# Side-chain swaps in an antibody against a DUF5659 protein

The target is a DUF5659 domain-containing protein from Pricia sp., and the sequence used may represent a single domain. The site combines a helix face with a neighbouring loop and strands. The binder is an antibody Fv, numbered sequentially along each chain.

Target sequence: MYTTSDTALATFLIVSGYPLQGIDYSRPRFKFLFSDSPELKEIASQYIAGRALTEPISFNRINKKVLRILRQQIQWGED

Starting antibody: VH: QVQLQESGPGLVKPSETLSLTCSISGVSISDYQWSWIRQSPGKGLEWIGYINFTGRTNYNPSLKSRLTISVDTSKNQFSLKITSVTAADTAVYYCASADLISAYILDYWGQGTPVTVSS VL: EIVLTQSPATLSVSPGGRASLSCRASQSVSDFLSWYQQKPGQAPRLVIYGASNRATDISPRFSGSRSGTDFNLTISRMQSGDFAVYFCQQSIDGKYTFGQGTKLEIK

Backbone model:
Amino acid sequence: MYTTSDTALATFLIVSGYPLQGIDYSRPRFKFLFSDSPELKEIASQYIAGRALTEPISFNRINKKVLRILRQQIQWGED
Amino acid sequence: QVQLQESGPGLVKPSETLSLTCSISGVSISDYQWSWIRQSPGKGLEWIGYINFTGRTNYNPSLKSRLTISVDTSKNQFSLKITSVTAADTAVYYCASADLISAYILDYWGQGTPVTVSS
Amino acid sequence: EIVLTQSPATLSVSPGGRASLSCRASQSVSDFLSWYQQKPGQAPRLVIYGASNRATDISPRFSGSRSGTDFNLTISRMQSGDFAVYFCQQSIDGKYTFGQGTKLEIK
Repeated sequence: MYTTSDTALATFLIVSGYPLQGIDYSRPRFKFLFSDSPELKEIASQYIAGRALTEPISFNRINKKVLRILRQQIQWGED
Repeated sequence: QVQLQESGPGLVKPSETLSLTCSISGVSISDYQWSWIRQSPGKGLEWIGYINFTGRTNYNPSLKSRLTISVDTSKNQFSLKITSVTAADTAVYYCASADLISAYILDYWGQGTPVTVSS
Repeated sequence: EIVLTQSPATLSVSPGGRASLSCRASQSVSDFLSWYQQKPGQAPRLVIYGASNRATDISPRFSGSRSGTDFNLTISRMQSGDFAVYFCQQSIDGKYTFGQGTKLEIK
């Protein structure tokens, strides 16, 4: 498994065609889970190095969906 | 609102190519991962492969050498081809979708289309 | 290679009773296990996702649970519409793997 707590990296991976397999909500931080591959690692390294390119409307749309899911999980913590 | 409908020939001769199309309505093709699943008579479900809106595919390794999955965004359709079919490819074929942010589940399914491989 | 083993193969339950169906993964799939219901002549329908979350419009009579690699689907107060075949499914390795199914039939 490839994991990250970086929401923008997770969004970039999804928009780049790497499906989100799930979210691990265990402590101390949630983690986005992806199926690991050499291709995924390469594109993630480009993001970390500040060389990632993406279509901005698609990025924004997917990022909003990711944030909505995280926001819904936070609501479960209160009565 | 998401609706998927399989179409294609119900009978295919051995050694020929099985070809199916899934027509999609009610959603943007770019929000989903598109899968083919089959179910053999008397057997469980077998995942064939998926494609997303970027054209990236992932195929079941047992079938990979014979598979092509493609997407036609202008027609809001995606398709399956399996070459060199045998009786083992006789099944009900389903198209199904997973939201890109919940790709581990198959939310929407077509009704299924039976395909028989026979002389 | 992740294998999902369902048990029993067939389960007979009286209407109004309780059914408990088991799915064991050959290795960890975290909580990424789903349950599907399939009636004759129909496509599978998602019932439970993420081990324990009910899908949209699924009765609270359905509940899912996880203990390590062992997953259970419980259906209480069985109604006529609940008698079907149930499949578990995982995708943590980027491949969709299904169990072989449990047929839930009227006792």

All structures and binding effects here are model predictions, and experiments might show something different.

At the start, heavy-chain Asp31 and Asp99 form salt bridges with Arg61 and Lys65 on the target's helix. Other heavy-chain residues cover target Gly17 through Gln21, while the light chain meets Met1, Gln21, Gly22, Leu33 and Ser35. Each variant is compared with the baseline, the best design so far.

## 1. Heavy-chain Ser30Gly

Swapping heavy-chain Ser30 for glycine leaves the ranking about the same. Both residues only graze target Arg61, so the CDR-H1 hydroxyl appears to contribute little. The starting design remains the baseline.

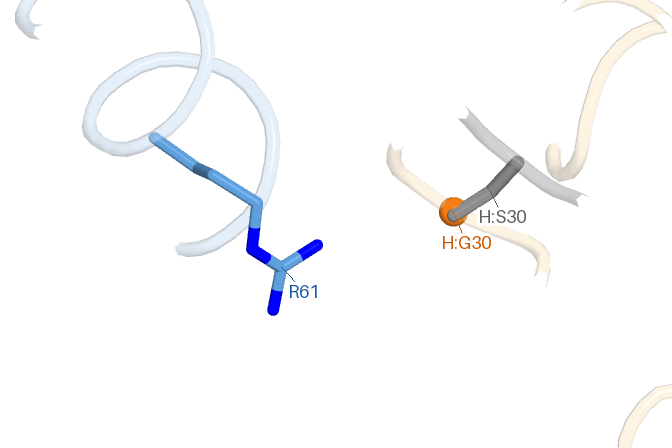
Heavy-chain Ser30Gly beside target Arg61, with the old side chain gray, the new one orange and target residues blue. Here and below, any dashes link polar atoms that lie close in one sampled model; the text goes by what most predictions agree on, which may be fewer bonds.

## 2. Heavy-chain Arg56Phe and Tyr104Thr, light-chain Gly94His

These three swaps give a predicted loss and are dropped. In the baseline, heavy-chain Arg56 lies against target Gly17 and Tyr18, heavy-chain Tyr104 covers Gln21, and the backbone of light-chain Gly94 hydrogen-bonds to Ser35. The model cannot place the variant reliably, so the lost charge, the lost ring and the added bulk all remain suspects.

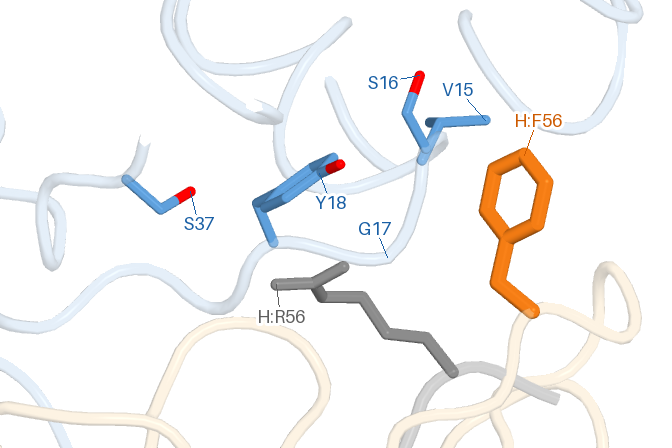
Heavy-chain Arg56Phe with target Val15 through Tyr18 and Ser37.

## 3. Heavy-chain Leu100Pro

Proline at heavy-chain position 100 makes the antibody less likely to bind, by the model, and is rejected. The CDR-H3 leucine only brushes target Ile14, Pro19, Leu20 and Ile62, and the variant has no dependable pose. With so little contact to lose, the likelier cause is proline's ring restricting the loop's backbone.

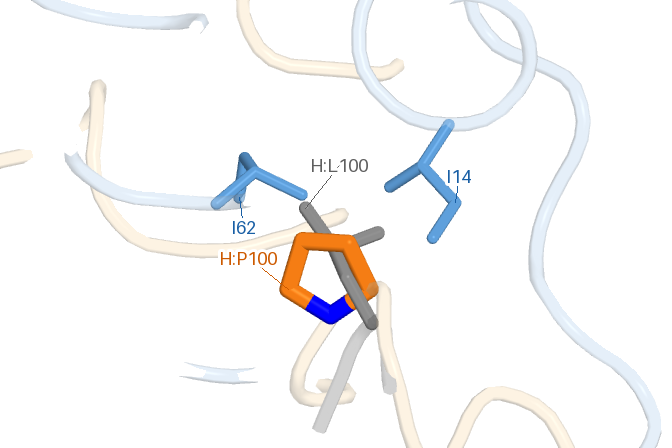
Heavy-chain Leu100Pro near target Ile14 and Ile62.

## 4. Heavy-chain Tyr104Pro, light-chain Ser91Gly and Asp93Pro

This variant ranks lower and is set aside. Heavy-chain Tyr104 and light-chain Ser91 both engage target Gln21, by packing and hydrogen bonding respectively, while light-chain Asp93 skims Ser35. The new binding mode is uncertain. Removing those side chains around Gln21 could be costly, as could putting proline into both CDR3 loops.

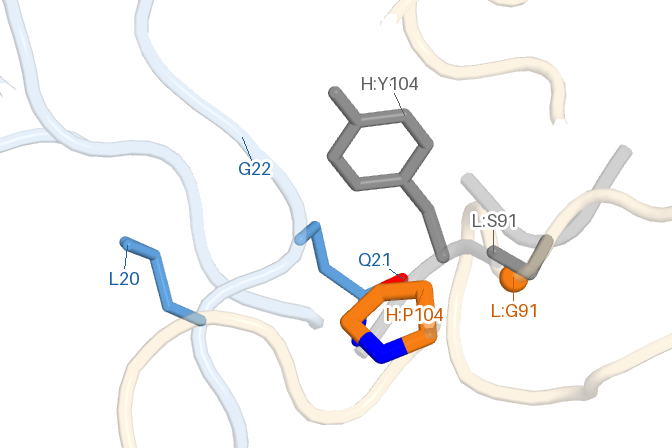
Heavy-chain Tyr104Pro and light-chain Ser91Gly around target Leu20, Gln21 and Gly22.

## 5. Light-chain Phe32Asn, Ser91Gly and Asp93Leu

Together, these swaps are predicted to destabilize the complex, and none is kept. Asparagine replaces the ring that covers target Gly22 and Leu33, glycine removes the hydroxyl near Gln21, and leucine replaces an acid at the fringe of Ser35. A weakened hold on the target's strands is plausible, but no trustworthy pose confirms it.

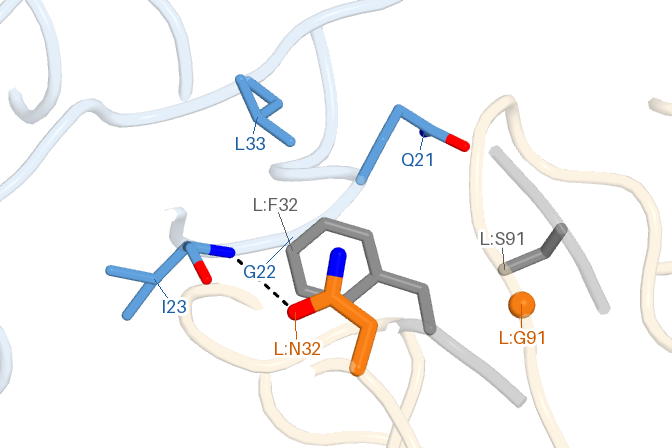
Light-chain Phe32Asn and Ser91Gly near target Gln21, Gly22, Ile23 and Leu33.

## 6. Heavy-chain Asp31Leu, Thr54Gln and Ala103Pro

The result is a predicted loss, so the baseline stands. Leucine cannot reproduce Asp31's salt bridge to target Arg61. Ala103 rests on target Pro19 and shares a backbone hydrogen bond with Leu20, an arrangement proline could disturb. Thr54 has only glancing contact with target Val15 through Gly17. The variant's placement is unresolved, and the effects cannot be separated.

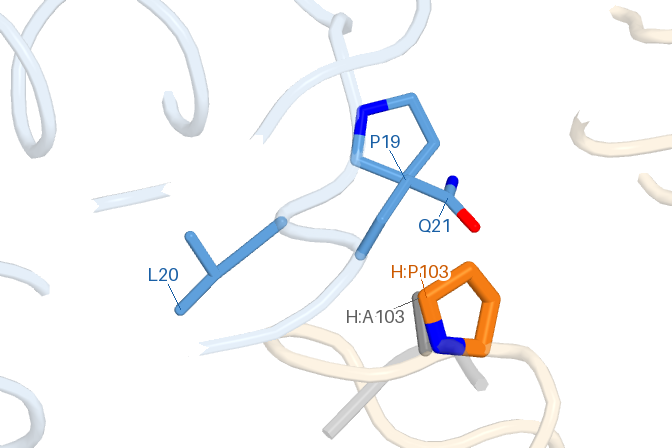
Heavy-chain Ala103Pro, with the variant laid onto the earlier design's pose, beside target Pro19, Leu20 and Gln21.

## 7. Heavy-chain Arg56Lys and Leu100Ile, light-chain Asp31Asn

This combination ranks higher and becomes the baseline. Heavy-chain Lys56 keeps the packing against target Gly17 and Tyr18 and adds a salt bridge to Glu39. Heavy-chain Ile100 settles against Ile14 and Ile62, which leucine only brushed, and its backbone hydrogen-bonds to that of Leu20. Light-chain position 31 makes no persistent contact before or after. A branched side chain may suit the hydrophobic patch better, although no swap earns the credit alone.

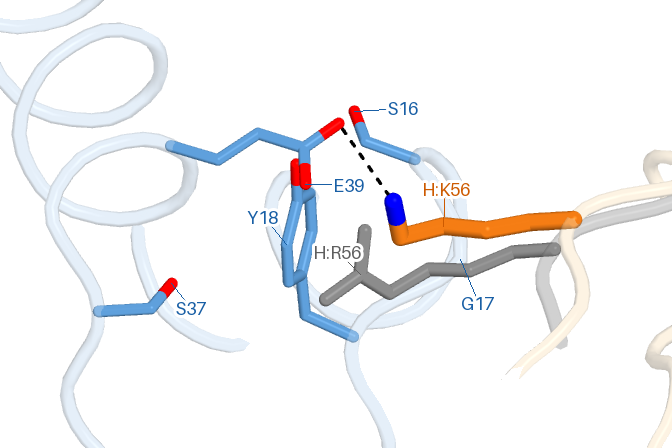
Heavy-chain Arg56Lys with target Ser16, Gly17, Tyr18, Ser37 and Glu39.

## 8. Heavy-chain Lys56Arg and Ile105Tyr, light-chain Ile92Thr

The model finds little difference after these swaps, and they are not retained. Heavy-chain Arg56 still meets target Gly17 and Tyr18 but lacks the Glu39 salt bridge. Light-chain Thr92 preserves isoleucine's Met1 contact and backbone hydrogen bond to Ser35, and neither residue at heavy-chain 105 touches the target consistently. Unless the swaps offset one another, the Glu39 bridge seems dispensable.

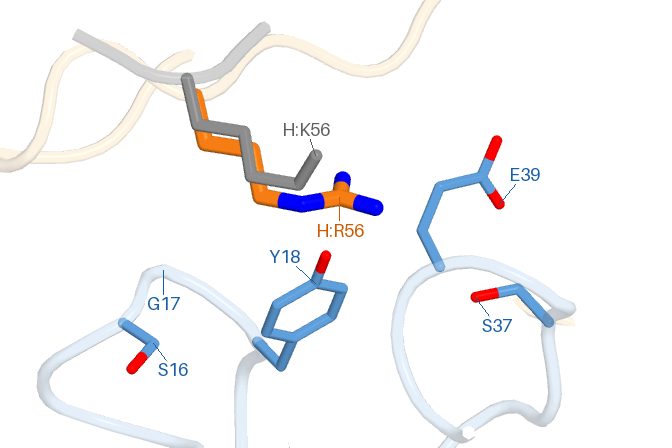
Heavy-chain Lys56Arg with target Ser16, Gly17, Tyr18, Ser37 and Glu39.

## 9. Heavy-chain Asp31Ser and Lys56Phe, light-chain Ile92Leu

A large predicted loss rules this variant out. In the baseline, heavy-chain Asp31 pairs with both Arg61 and Lys65 of the target, and heavy-chain Lys56 with Glu39. The swaps erase both charges and reshape the light-chain side chain against Met1. Lost charge pairing is a reasonable suspect, though the model offers no reliable pose to inspect.

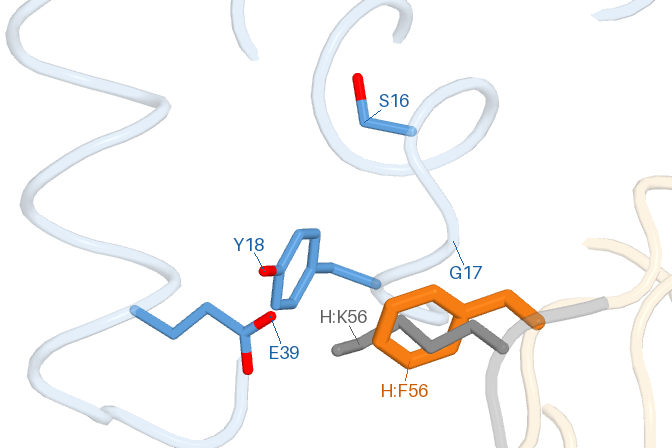
Heavy-chain Lys56Phe, with the variant laid onto the earlier design's pose, near target Ser16, Gly17, Tyr18 and Glu39.

## 10. Heavy-chain Asp31Asn

With only this swap, the antibody is far less likely to bind, by the model, and Asp31 stays. Asparagine is nearly the same size as aspartate but cannot form its salt bridges with target Arg61 and Lys65, and the complex no longer has a well-defined pose. The negative charge therefore appears to be what matters, consistent with the losses in variants carrying leucine or serine here.

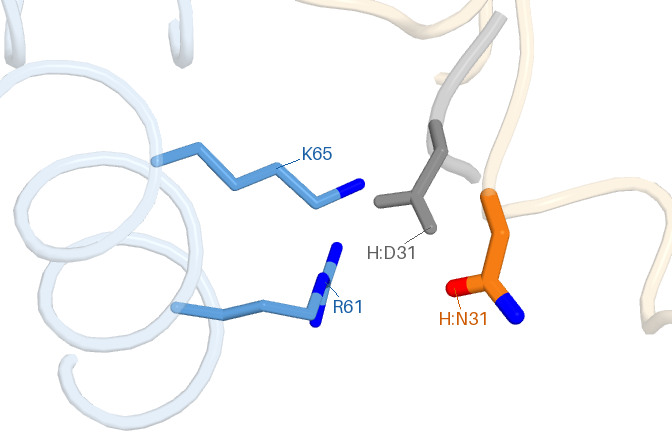
Heavy-chain Asp31Asn facing target Arg61 and Lys65.

## 11. Heavy-chain Ser102Met

Methionine at heavy-chain position 102 is predicted to stabilize the complex and joins the baseline. Serine only grazes target Leu20, whereas the longer, nonpolar side chain reaches Ile69 and Trp76. Light-chain Phe32 also gains contact with Met1. The added packing apparently outweighs the loss of hydrogen bonds from heavy-chain Ile100 and Ala103 to the Leu20 backbone, and from light-chain Ser91 to Gln21.

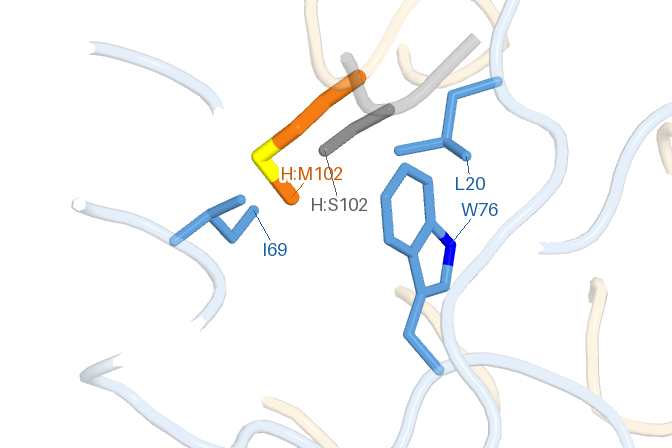
Heavy-chain Ser102Met among target Leu20, Ile69 and Trp76.

## 12. Heavy-chain Phe53Arg, Ile100Glu and Ile101Val

The variant ranks lower and is discarded. Phe53 only skims target Val15; arginine hydrogen-bonds to the backbone of Ile14 and Val15 but brings positive charge close to Arg61. Glu100 gives up isoleucine's Ile14 contact and forms salt bridges with Arg61 and Lys65. Val101 keeps Lys65 and Ile69, trading Leu20 and Val66 for Ile14 and Ile62.

The pose shifts, with heavy-chain Ser30 and Asp31 losing their bonds to Arg61 and Lys56 leaving Gly17. The new salt bridges may largely replace existing interactions rather than add to them.

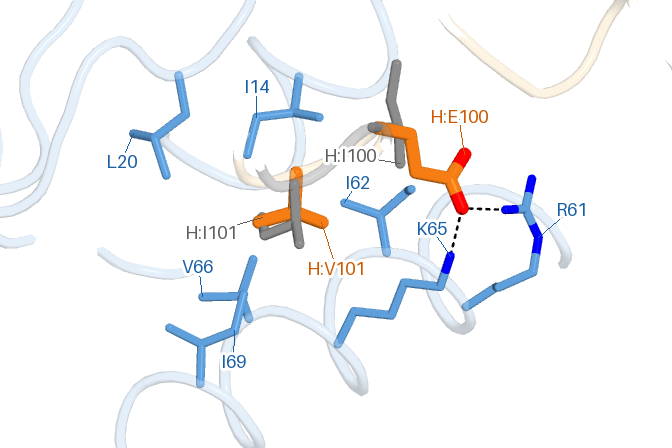
Heavy-chain Ile100Glu and Ile101Val with target Ile14, Leu20, Arg61, Ile62, Lys65, Val66 and Ile69.

## 13. Light-chain Ser30Arg

This CDR-L1 swap brings a predicted gain and is carried forward. Serine hydrogen-bonds to the backbone of target Glu78. Arginine instead forms a salt bridge with Asp24, bonds to the Gly77 backbone and lies against Asp79, while light-chain Asn31 and Arg66 take up the Glu78 backbone. A long, positive side chain seems well suited to this acidic region around the target's C-terminal tail.

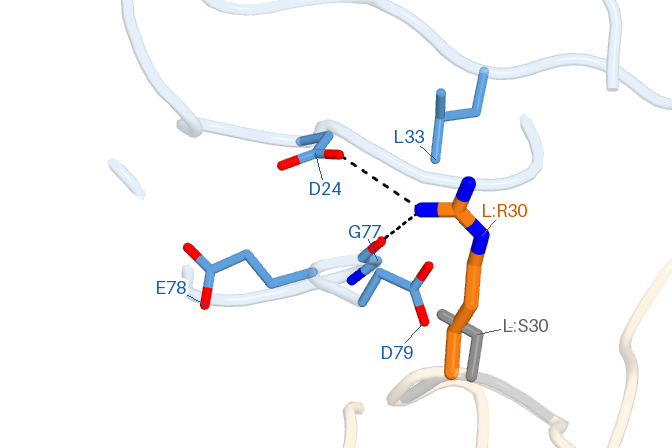
Light-chain Ser30Arg with target Asp24, Leu33, Gly77, Glu78 and Asp79.

## 14. Light-chain Phe32Lys

Lysine at light-chain position 32 ranks far lower, so phenylalanine is retained. The ring touches target Met1, Gln21, Gly22, Trp76 and Gly77, of which lysine keeps only Gly77. Heavy-chain Asn52 loses its bond to Gly17, and Tyr104 moves from Pro19 and Gln21 to Trp76. New heavy-chain contacts with Ile62 do not compensate. A broad ring probably fills the space between strand and tail as a thin, charged chain cannot.

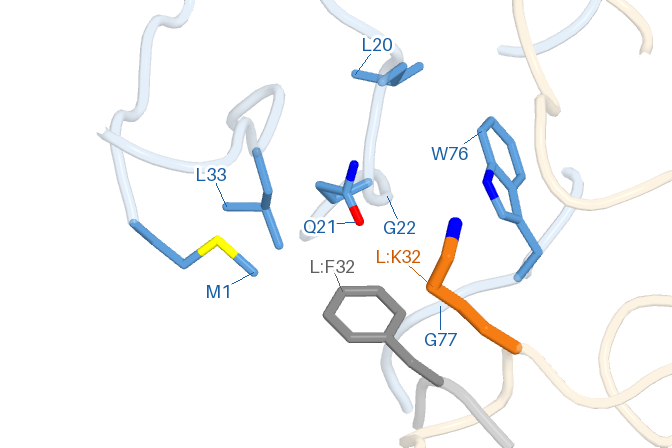
Light-chain Phe32Lys among target Met1, Gln21, Gly22, Trp76 and Gly77.

## 15. Heavy-chain Ile105Tyr

On its own, this swap is predicted to destabilize the complex and is not adopted. Ile105 now rests against target Trp76, but tyrosine finds no lasting contact. Light-chain Arg30 loses Asp24, and heavy-chain Tyr104 loses Pro19. Heavy-chain Asn52 switches from Gly17 to Val15, while Ser28 and Asp31 gain bonds to Arg61 and Lys65 respectively.

The same swap appears tolerated in variant 8, where Ile105 has no contact to lose. Its cost here may come from unsettling an interface that has since spread to the tail.

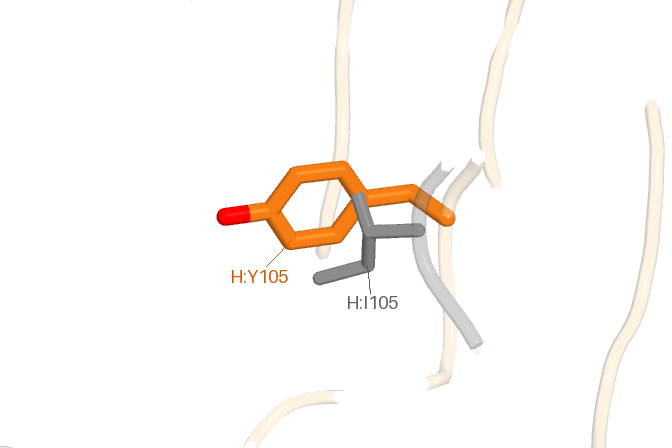
Heavy-chain Ile105Tyr, with the old binder laid onto the new pose and no target residue close enough to be drawn.

## 16. Heavy-chain Met102Phe

Phenylalanine at heavy-chain position 102 yields neither a clear predicted gain nor a loss, and methionine stays. In this baseline methionine touches target Trp76, while the ring also reaches Ile69 and Ile74. Heavy-chain Ile100 gains Ile62, but Ile105 loses Trp76. The patch seems to accept either large hydrophobic side chain.

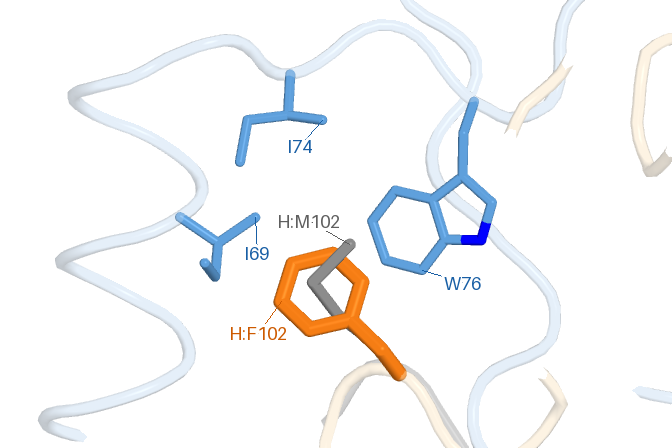
Heavy-chain Met102Phe against target Ile69, Ile74 and Trp76.

## 17. Light-chain Tyr49Leu

The ranking is essentially unchanged by this framework swap, which is not kept. Leucine hardly reaches target Ile74, where tyrosine sits, but light-chain Asn53 picks up that contact. Light-chain Asn31 packs against Glu78 and heavy-chain Ile101 against Leu20, while heavy-chain Ile105 loses Trp76 and light-chain Phe32 loses Gly22. These exchanges appear to balance.

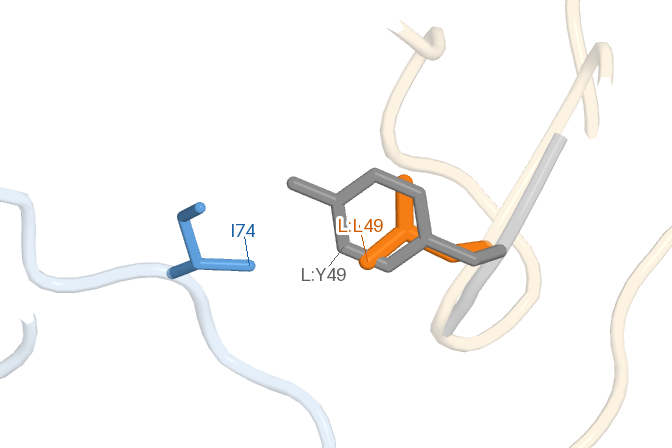
Light-chain Tyr49Leu beside target Ile74.

## 18. Light-chain Ser91Gly

Glycine at light-chain position 91 causes a large predicted loss, and serine remains. The backbone hydrogen bond to target Gln21 disappears. So do the contacts of light-chain Phe32 with Gly22, light-chain Tyr49 with Ile74 and heavy-chain Ile105 with Trp76, although heavy-chain Ile100 and Ile101 gain Ile62 and Ile14 respectively.

Glycine could in principle make the same backbone bond, so the contacts explain the result only partly. Its flexibility may loosen CDR-L3, which would also fit the losses in variants 4 and 5.

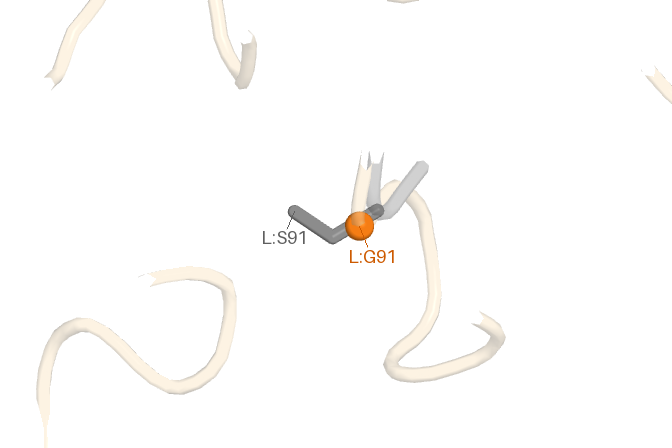
Light-chain Ser91Gly, with the old binder laid onto the new pose and no target residue close enough to be drawn.

## The final design

Variant 13 is the best overall. It carries heavy-chain Arg56Lys, Leu100Ile and Ser102Met, with light-chain Asp31Asn and Ser30Arg. It ranks far higher than the start, and its predicted interface is moderately confident.

Final antibody: VH: QVQLQESGPGLVKPSETLSLTCSISGVSISDYQWSWIRQSPGKGLEWIGYINFTGKTNYNPSLKSRLTISVDTSKNQFSLKITSVTAADTAVYYCASADIIMAYILDYWGQGTPVTVSS VL: EIVLTQSPATLSVSPGGRASLSCRASQSVRNFLSWYQQKPGQAPRLVIYGASNRATDISPRFSGSRSGTDFNLTISRMQSGDFAVYFCQQSIDGKYTFGQGTKLEIK

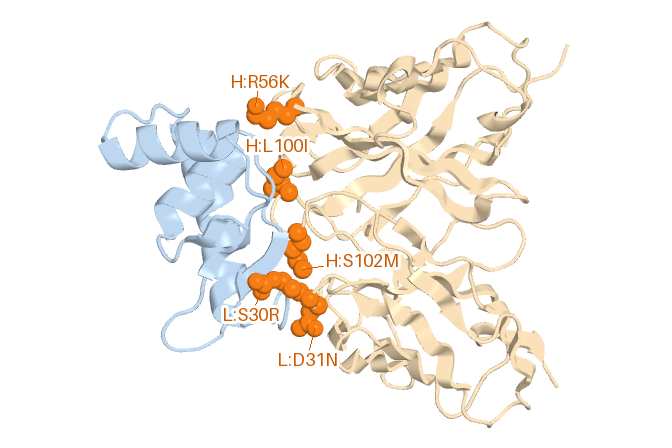
The final complex, with the target pale blue, the binder pale orange and the side chains that differ from the start as orange spheres.

## What this target wants from a binder

The predictions favor opposite charges in two regions. Heavy-chain Asp31, accompanied by Asp99, answers target Arg61 and Lys65, while light-chain Arg30 suits Asp24 and the acidic tail.

Between them, the model prefers nonpolar packing. Heavy-chain Ile100 and Ile101 lie along the target's helix, methionine or phenylalanine at 102 covers Trp76, and Ile105 fares better than tyrosine beside it. Light-chain Phe32 spans strand and tail, and light-chain Ser91 appears to hold the CDR-L3 backbone against Gln21. Heavy-chain positions 30 and 56 and light-chain position 49 show some latitude, for glycine, arginine and leucine respectively.

The predictions argue most strongly against neutralizing heavy-chain Asp31, replacing light-chain Phe32 with lysine, or putting glycine at light-chain 91. They also disfavor proline at heavy-chain 100 and, less certainly, added charges that crowd the existing pairing with Arg61.